# Side-chain recognition between a minibinder and a YceI-like protein

Target, a lipid/polyisoprenoid-binding YceI-like domain-containing protein: MPEPAATTPLPAVQAGAWVLDPARTRVRLQHKTMWGMVTVKGGFTSVDGEGEVLPDGSASGTLTIDAASVDTGHAKRDAHLRSADFFDTDRHAALVFTAHRATPDPRGAVEIAGELTVRGTTRPLAFTATAPGATADGVTLTAELSVDPADFGLTWNKLGMMKGQTAITVEAHFIRGRA

Starting minibinder, 77 residues: MSVKERLRRILRSLPNVKPEKLSFIDSNGDEFTVYKFQPEDSDDDDGSIFLVEVIDPDGKTYYYLFYADQGIDSEID

The two are predicted to dock like this:
Amino acid sequence: MPEPAATTPLPAVQAGAWVLDPARTRVRLQHKTMWGMVTVKGGFTSVDGEGEVLPDGSASGTLTIDAASVDTGHAKRDAHLRSADFFDTDRHAALVFTAHRATPDPRGAVEIAGELTVRGTTRPLAFTATAPGATADGVTLTAELSVDPADFGLTWNKLGMMKGQTAITVEAHFIRGRA
Amino acid sequence: MSVKERLRRILRSLPNVKPEKLSFIDSNGDEFTVYKFQPEDSDDDDGSIFLVEVIDPDGKTYYYLFYADQGIDSEID
């Protein structure tokens, strides 16, 4: 019988406001195309965010990504990703994840539950993160997760070449904010 | 210009390498043959060129050319 999860504050992470450090934050994505013969790898170069840690060690927050900052290393592919076939960045400038609850557990994992908005569609999203190297002045949350682009209306799939999920790797570095 | 001649012109512009090949039939009954041409001096998938042959259930053949680093495609028939 599994024991109920308990909230255990990360030892160095104090209650209060925390702000994302964009320079030490990475959001990367990976998706197979060409019937699995190519893996497109990329990321977003413009991200921002903030969070609040409660006295019990649980937290909430928001990560905001400039959708137009998508960078796969190839200008024509990036332009296509910004178009109405994909992110439609002229009409939907941001990808937004809102964490309603982030709960550290006794094993050092952080259970995160929230909502992701892409291309104007909001879906629940929950995943497990870790917080390696947390200190009083900085914490990095890392997570690996997958999403189905079709859940957000990203259904471009010429000749069926792009089936499957998008793998997402997040390394989000937060620094202590001021009250 | 014939389909064969158009394919020959395209093939002359591709890297002189043996392509990696994948074949399957999709849920619509279309038969796919995908040829991946990777430049001789590149291990980078993003430099690859794809020639795709699709045979529909009526036997009509379509050719598409895709570049791995682009979302642009073309049809050759």
């Amino acid at each position: 019988m599994p024991e109920p999860a308990a909230t255990t504050p990360l030892p160095a992470v104090q209650a209060g406001a925390w702000v994302l450090d964009p320079a030490r934050t990475r959001v990367r994505l990976q998706h197979k195309t060409m019937w699995g013969m190519v893996t497109v790898k990329g990321g977003f170069t413009s991200v921002d965010g903030e969070g609040e840690v409660l006295p019990d060690g649980s937290a909430s927050g928001t990560l905001t990504i400039d959708a137009a900052s998508v960078d796969t290393g190839h200008a024509k592919r990036d332009a296509h990703l910004r178009s109405a076939d994909f992110f439609d960045t002229d009409r939907h400038a941001a990808l937004v994840f809102t964490a309603h609850r982030a709960t550290p557990d006794p094993r050092g994992a952080v259970e995160i539950a929230g909502e992701l908005t892409v291309r104007g569609t909001t879906r629940p999203l929950a995943f497990t993160a870790t917080a390696p190297g947390a200190t009083a002045d900085g914490v990095t949350l890392t997570a690996e997760l997958s999403v189905d682009p079709a859940d957000f209306g990203l259904t471009w799939n010429k000749l069926g070449m792009m089936k499957g999920q998008t793998a997402i790797t997040v390394e989000a570095h937060f620094i202590r904010g001021r009250a | 210009m014939s389909v064969k001649e158009r394919l020959r012109r395209i093939l002359r512009s591709l890297p002189n390498v043996k392509p990696e090949k994948l074949s399957f039939i999709d849920s619509n009954g279309d038969e796919f043959t995908v040829y991946k041409f990777q430049p001789e001096d590149s291990d980078d998938d993003d430099g690859s060129i794809f020639l795709v042959e699709v045979i529909d259930p009526d036997g009509k053949t379509y050719y598409y050319l895709f570049y791995a680093d682009q979302g642009i495609d073309s049809e050759i028939d």

The site had a largely nonpolar part, formed by the target's Met34, Trp35, Met37, Val38, Leu159 and Met161, which met aromatic and aliphatic side chains on the binder's strands. The target's His74, Lys76, Arg77 and Lys158 added polar and basic groups.

All structures and binding outcomes described here were computed rather than measured. Each step applied one or more swaps to the parent, the best binder up to that point, and was judged against it.

## Step 1. Positions 34 and 64

Predicted binding verdict, p.Val34Phe + p.Tyr64Val in the binder: greatly worsened. On strand 2, Val34 had rested against the target's Trp35 and Met37, while Tyr64 on strand 4 had met target Leu159. The variant could not be placed reliably. Crowding at one position and lost coverage at the other were both plausible causes, and neither swap was kept.

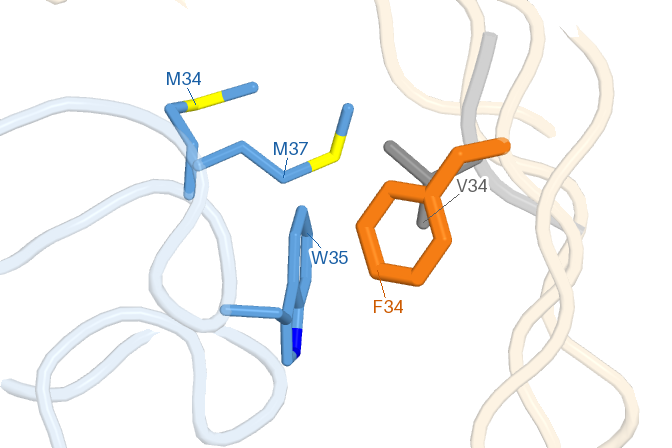
The p.Val34Phe swap near target Met34, Trp35 and Met37, with the old side chain gray, the new one orange and target residues blue. The close-ups each come from a single predicted structure, whose polar contacts are dashed; the discussion ignores those that don't recur across predictions.

## Step 2. Positions 50, 64 and 71

Variant p.Phe50Ile + p.Tyr64Gln + p.Gly71Ser, assessed against the target, showed a large loss in predicted affinity. Phe50 on strand 3 had covered target Met34, Met37 and Val38, Tyr64 had met target Leu159, and Gly71 on strand 5 had grazed target His80 and Trp156. No dependable complex emerged, perhaps because two aromatic surfaces disappeared together. The parent stayed.

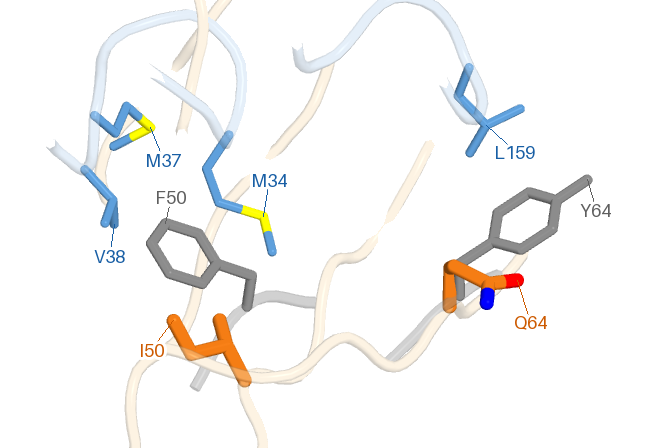
The p.Tyr64Gln and p.Phe50Ile swaps, overlaid on the parent's pose, with target Met34, Met37, Val38 and Leu159.

## Step 3. Positions 52 and 72

Per the model, p.Val52Phe + p.Ile72Met probably lowered affinity sharply. Val52 on strand 3 had adjoined target Trp35, whereas Ile72 on strand 5 had only brushed target Lys76. The variant lacked a trustworthy binding mode and was dropped. A phenyl ring may have been too bulky beside the tryptophan, although that swap was not tested alone.

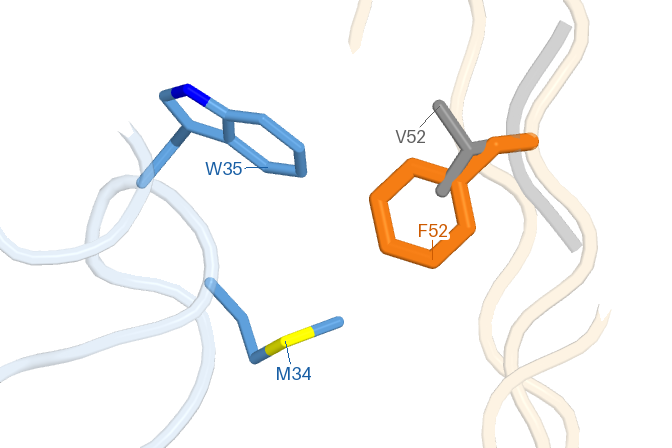
The p.Val52Phe swap with target Met34 and Trp35.

## Step 4. Positions 31 and 71

Predicted binding verdict, p.Glu31Lys + p.Gly71Phe in the binder: improved. Position 31 on strand 2 made no persistent target contact with either side chain. Where Gly71 had merely grazed target His80 and Trp156, Phe71 lay against both and also reached the target's Val40, Arg77, Leu81, Phe86 and Met162.

Burial of a ring among these mostly nonpolar neighbors offered a natural explanation, but a contribution from the charge reversal could not be excluded. Both swaps entered the new parent.

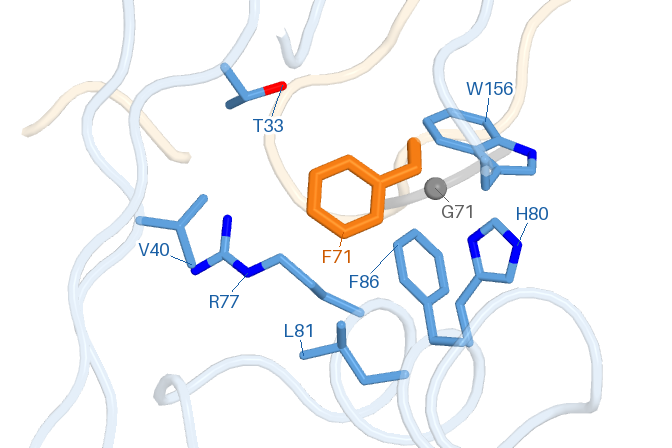
The p.Gly71Phe swap among target Thr33, Val40, Arg77, His80, Leu81, Phe86 and Trp156.

## Step 5. Positions 3 and 71

Variant p.Val3Ile + p.Phe71Leu showed essentially no change in predicted affinity. Position 3 on helix 1 had no lasting target partner before or after. Leu71 retained the target's Arg77, His80, Leu81 and Phe86 but gave up its Val40, Trp156 and Met162, suggesting that the ring's full reach was dispensable. The parent kept Val3 and Phe71.

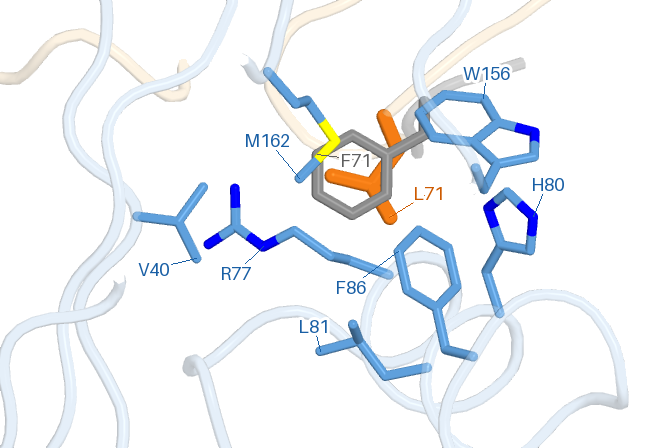
The p.Phe71Leu swap among target Val40, Arg77, His80, Leu81, Phe86, Trp156 and Met162.

## Step 6. Position 68

Per the model, p.Ala68Gly probably boosted affinity. This loop alanine had touched target Val38 and formed a backbone hydrogen bond to target Arg77, whereas glycine only skimmed target Met34. The neighboring binder Asp69 left target His74, settled against target Thr33 and Met34, and gained a salt bridge to target Arg77. Meanwhile, binder Asp46 lost its hydrogen bond to target His74, and binder Phe66 lost a contact with target Trp35 acquired in step 4.

Glycine permits backbone angles that alanine disfavors, so the loop may have relaxed into a better arrangement for Asp69. The swap was carried forward.

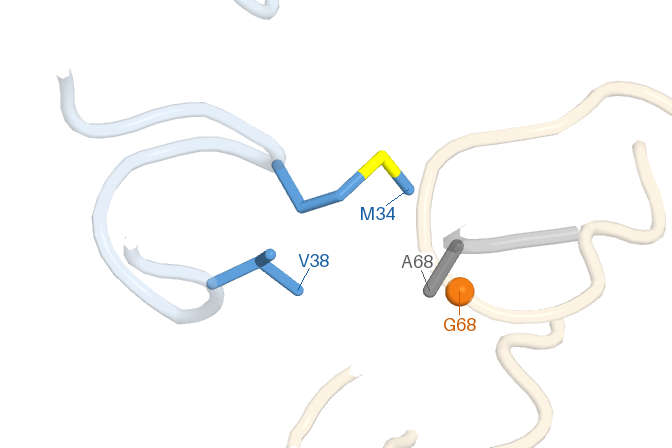
The p.Ala68Gly swap with target Met34 and Val38.

## Step 7. Positions 22, 24 and 50

Predicted binding verdict, p.Leu22Ala + p.Phe24Ile + p.Phe50Ile in the binder: greatly worsened. On strand 1, Ala22 scarcely reached target Met37, the leucine's former partner, while Ile24 still met target Trp35. Ile50 kept target Met34 and Val38 but lost Met37. Binder Phe66 also parted from target Lys158 and Leu159, and binder Asp46 from target His74. Shrinking several side chains together probably thinned the nonpolar face too far. The parent was retained.

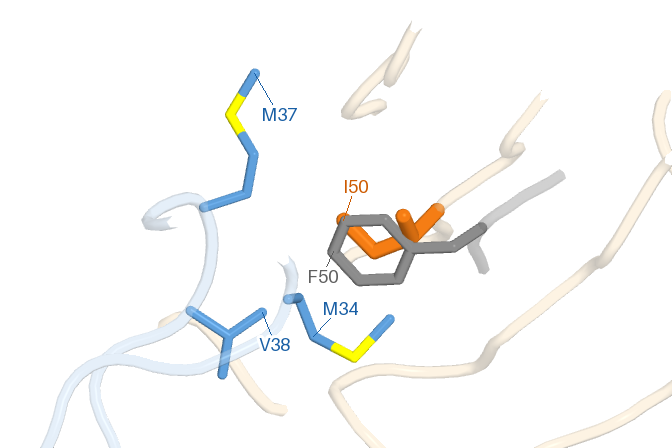
The p.Phe50Ile swap with target Met34, Met37 and Val38.

## Step 8. Positions 22, 46 and 64

Variant p.Leu22Val + p.Asp46Trp + p.Tyr64Leu showed a large loss in computed affinity. The loop residue Asp46 had leaned on target His74 and paired with the charge of target Arg77, an ion pair that tryptophan cannot form. The other swaps shortened partners of target Met37 and Leu159. With no credible placement for the variant, the cause remained unresolved, and the parent stood.

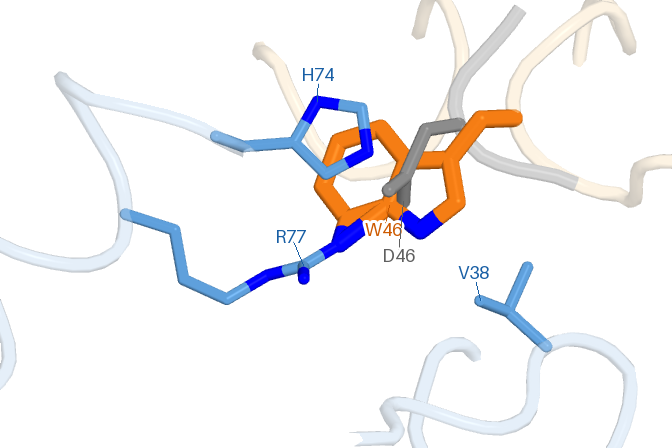
The p.Asp46Trp swap with target Val38, His74 and Arg77.

## Step 9. Position 50

Per the model, p.Phe50Val probably lowered affinity. Phenylalanine had spanned the target's Met34, Met37 and Val38, but valine reached only Met34. In addition, binder Phe66 lost target Lys158 and Leu159, and binder Gln70 lost target Lys76.

Flexible methionine side chains fit well against aromatic faces. This isolated swap suggested that the broad ring both covered that patch and helped seat neighboring strands. Phe50 stayed.

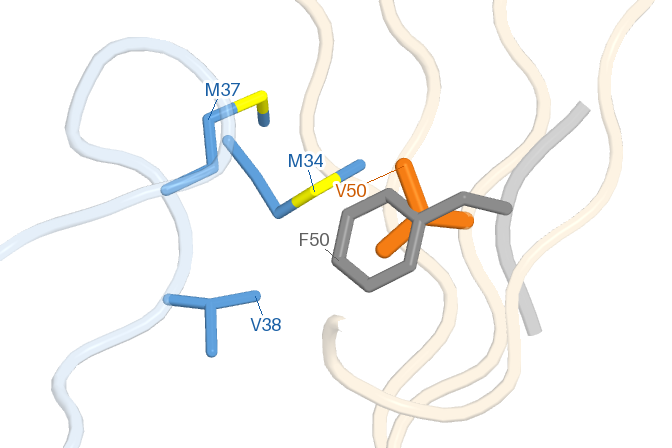
The p.Phe50Val swap with target Met34, Met37 and Val38.

## Step 10. Position 24

Predicted binding verdict, p.Phe24His in the binder: worsened. Both rings lay against target Trp35, so the contacts alone did not explain the decline. The smaller, more polar imidazole may have been costlier to withdraw from water. The parent kept Phe24.

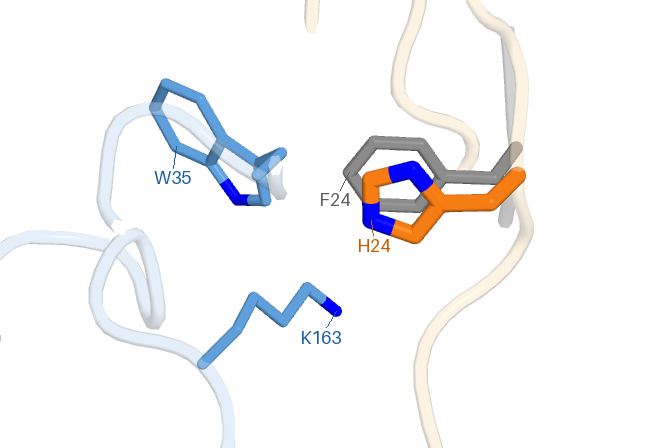
The p.Phe24His swap with target Trp35 and Lys163.

## Step 11. Positions 14, 20 and 48

Variant p.Leu14Trp + p.Glu20Gln + p.Ser48Ala showed a gain in predicted affinity. Loop positions 14 and 48 had no stable target contact before or after, and Gln20 on strand 1 brushed target Met37 just as glutamate had. Binder Val34 lost its contact with that methionine.

These contacts did not account for the gain, which might have reflected an effect on the binder's own fold. All three swaps passed into the parent.

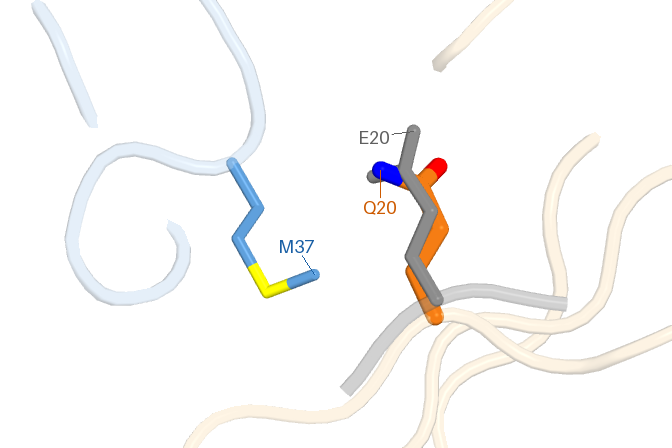
The p.Glu20Gln swap with target Met37.

## Step 12. Positions 32, 46 and 69

Per the model, p.Phe32Trp + p.Asp46Val + p.Asp69Gln probably lowered affinity steeply. Phe32 on strand 2 had bridged target Trp35 and Leu159, and both aspartates had formed salt bridges with target Arg77. The variant's position on the target was uncertain. Removing both charges was a plausible cause, as was enlarging the ring, and the parent remained.

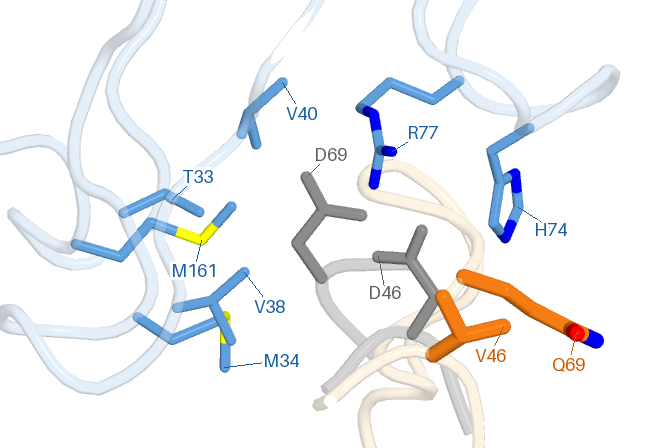
The p.Asp69Gln and p.Asp46Val swaps, overlaid on the parent's pose, with target residues including Thr33, Met34, His74 and Arg77.

## Step 13. Positions 32 and 46

Predicted binding verdict, p.Phe32Val + p.Asp46Met in the binder: greatly worsened. Val32 no longer held target Trp35 or Leu159. Met46 lay along target His74 and Arg77 but could not replace the salt bridge. Nonpolar coverage and charge pairing were thus lost together, leaving their separate costs unknown. Neither swap was kept.

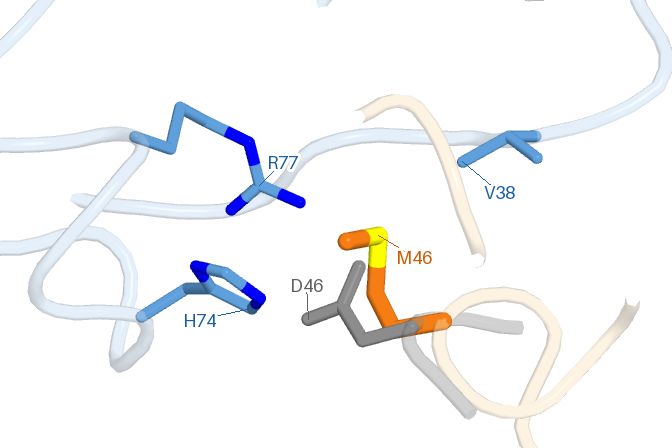
The p.Asp46Met swap with target Val38, His74 and Arg77.

## Step 14. Positions 22, 24 and 66

Variant p.Leu22Ile + p.Phe24Lys + p.Phe66Val showed a large loss in modelled affinity. Ile22 kept target Met37 and added Trp35, which Lys24 now hardly reached. Phe66 on strand 4 had joined target Met34, Lys158, Leu159 and Met161, but valine retained only Met34.

The binder shifted: its Phe32 left target Trp35, and its Asp69 left target Thr33 and Met34. Its Phe71 regained target Arg77, His80 and Phe86, contacts that had lapsed in the parent. This apparently could not offset the losses, and the variant was discarded.

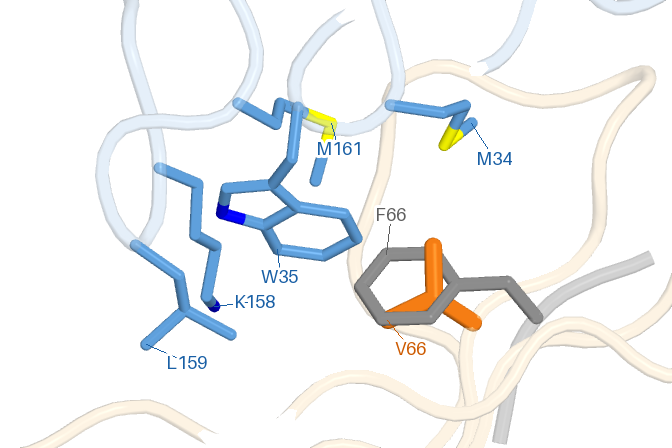
The p.Phe66Val swap with target Met34, Trp35, Lys158, Leu159 and Met161.

## Step 15. Positions 45, 50 and 64

Per the model, p.Asp45Lys + p.Phe50Pro + p.Tyr64Phe probably lowered affinity severely. Loop residue Asp45 had touched target Val38, Phe50 had covered target Met34, Met37 and Val38, and Tyr64 had met target Leu159. No reliable complex was obtained. Proline may have disrupted strand 3, although the reversed charge or missing hydroxyl could also have mattered. The parent was kept.

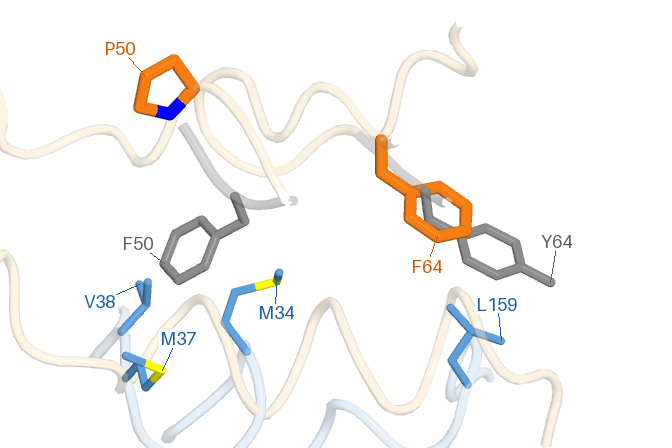
The p.Phe50Pro and p.Tyr64Phe swaps, overlaid on the parent's pose, with target Met34, Met37, Val38 and Leu159.

## The resulting design and the target's preferences

The best design arose in step 11 and carried p.Leu14Trp + p.Glu20Gln + p.Glu31Lys + p.Ser48Ala + p.Ala68Gly + p.Gly71Phe. It was predicted to bind far better than the starting design, through a confidently modelled interface.

Final sequence: MSVKERLRRILRSWPNVKPQKLSFIDSNGDKFTVYKFQPEDSDDDDGAIFLVEVIDPDGKTYYYLFYGDQFIDSEID

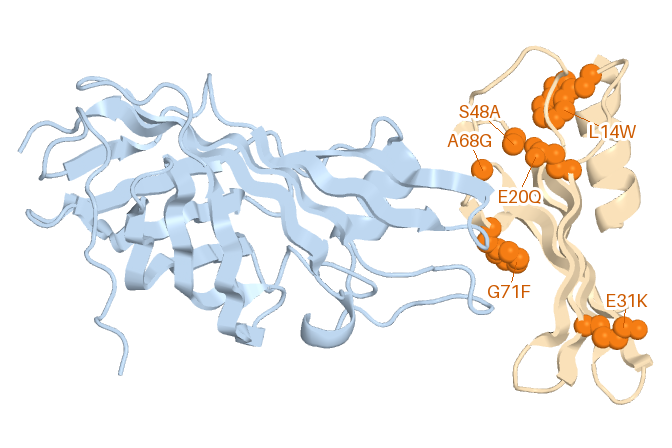
The whole final complex, with the target pale blue, the binder pale orange and side chains that differ from the start as orange spheres.

The predictions favored a broad nonpolar binder face over the target's Met34, Trp35, Met37, Val38 and Leu159. Single swaps supported phenylalanine at binder positions 24 and 50. Combined swaps argued less directly for keeping aromatic Phe32, Tyr64 and Phe66 alongside aliphatic Leu22, Val34 and Val52.

In the binder's loops, the predictions favored Gly68 and, less certainly, acidic Asp46 and Asp69 facing target Arg77. Phenylalanine and leucine fared similarly at binder position 71, but its seating varied, and in the final complex Phe71 lay only against target Lys158.

The changes to avoid, on this computed evidence, were making interface rings smaller or more polar and, more tentatively, enlarging the valines beside target Trp35, removing the acids near target Arg77, or placing proline in a contact strand.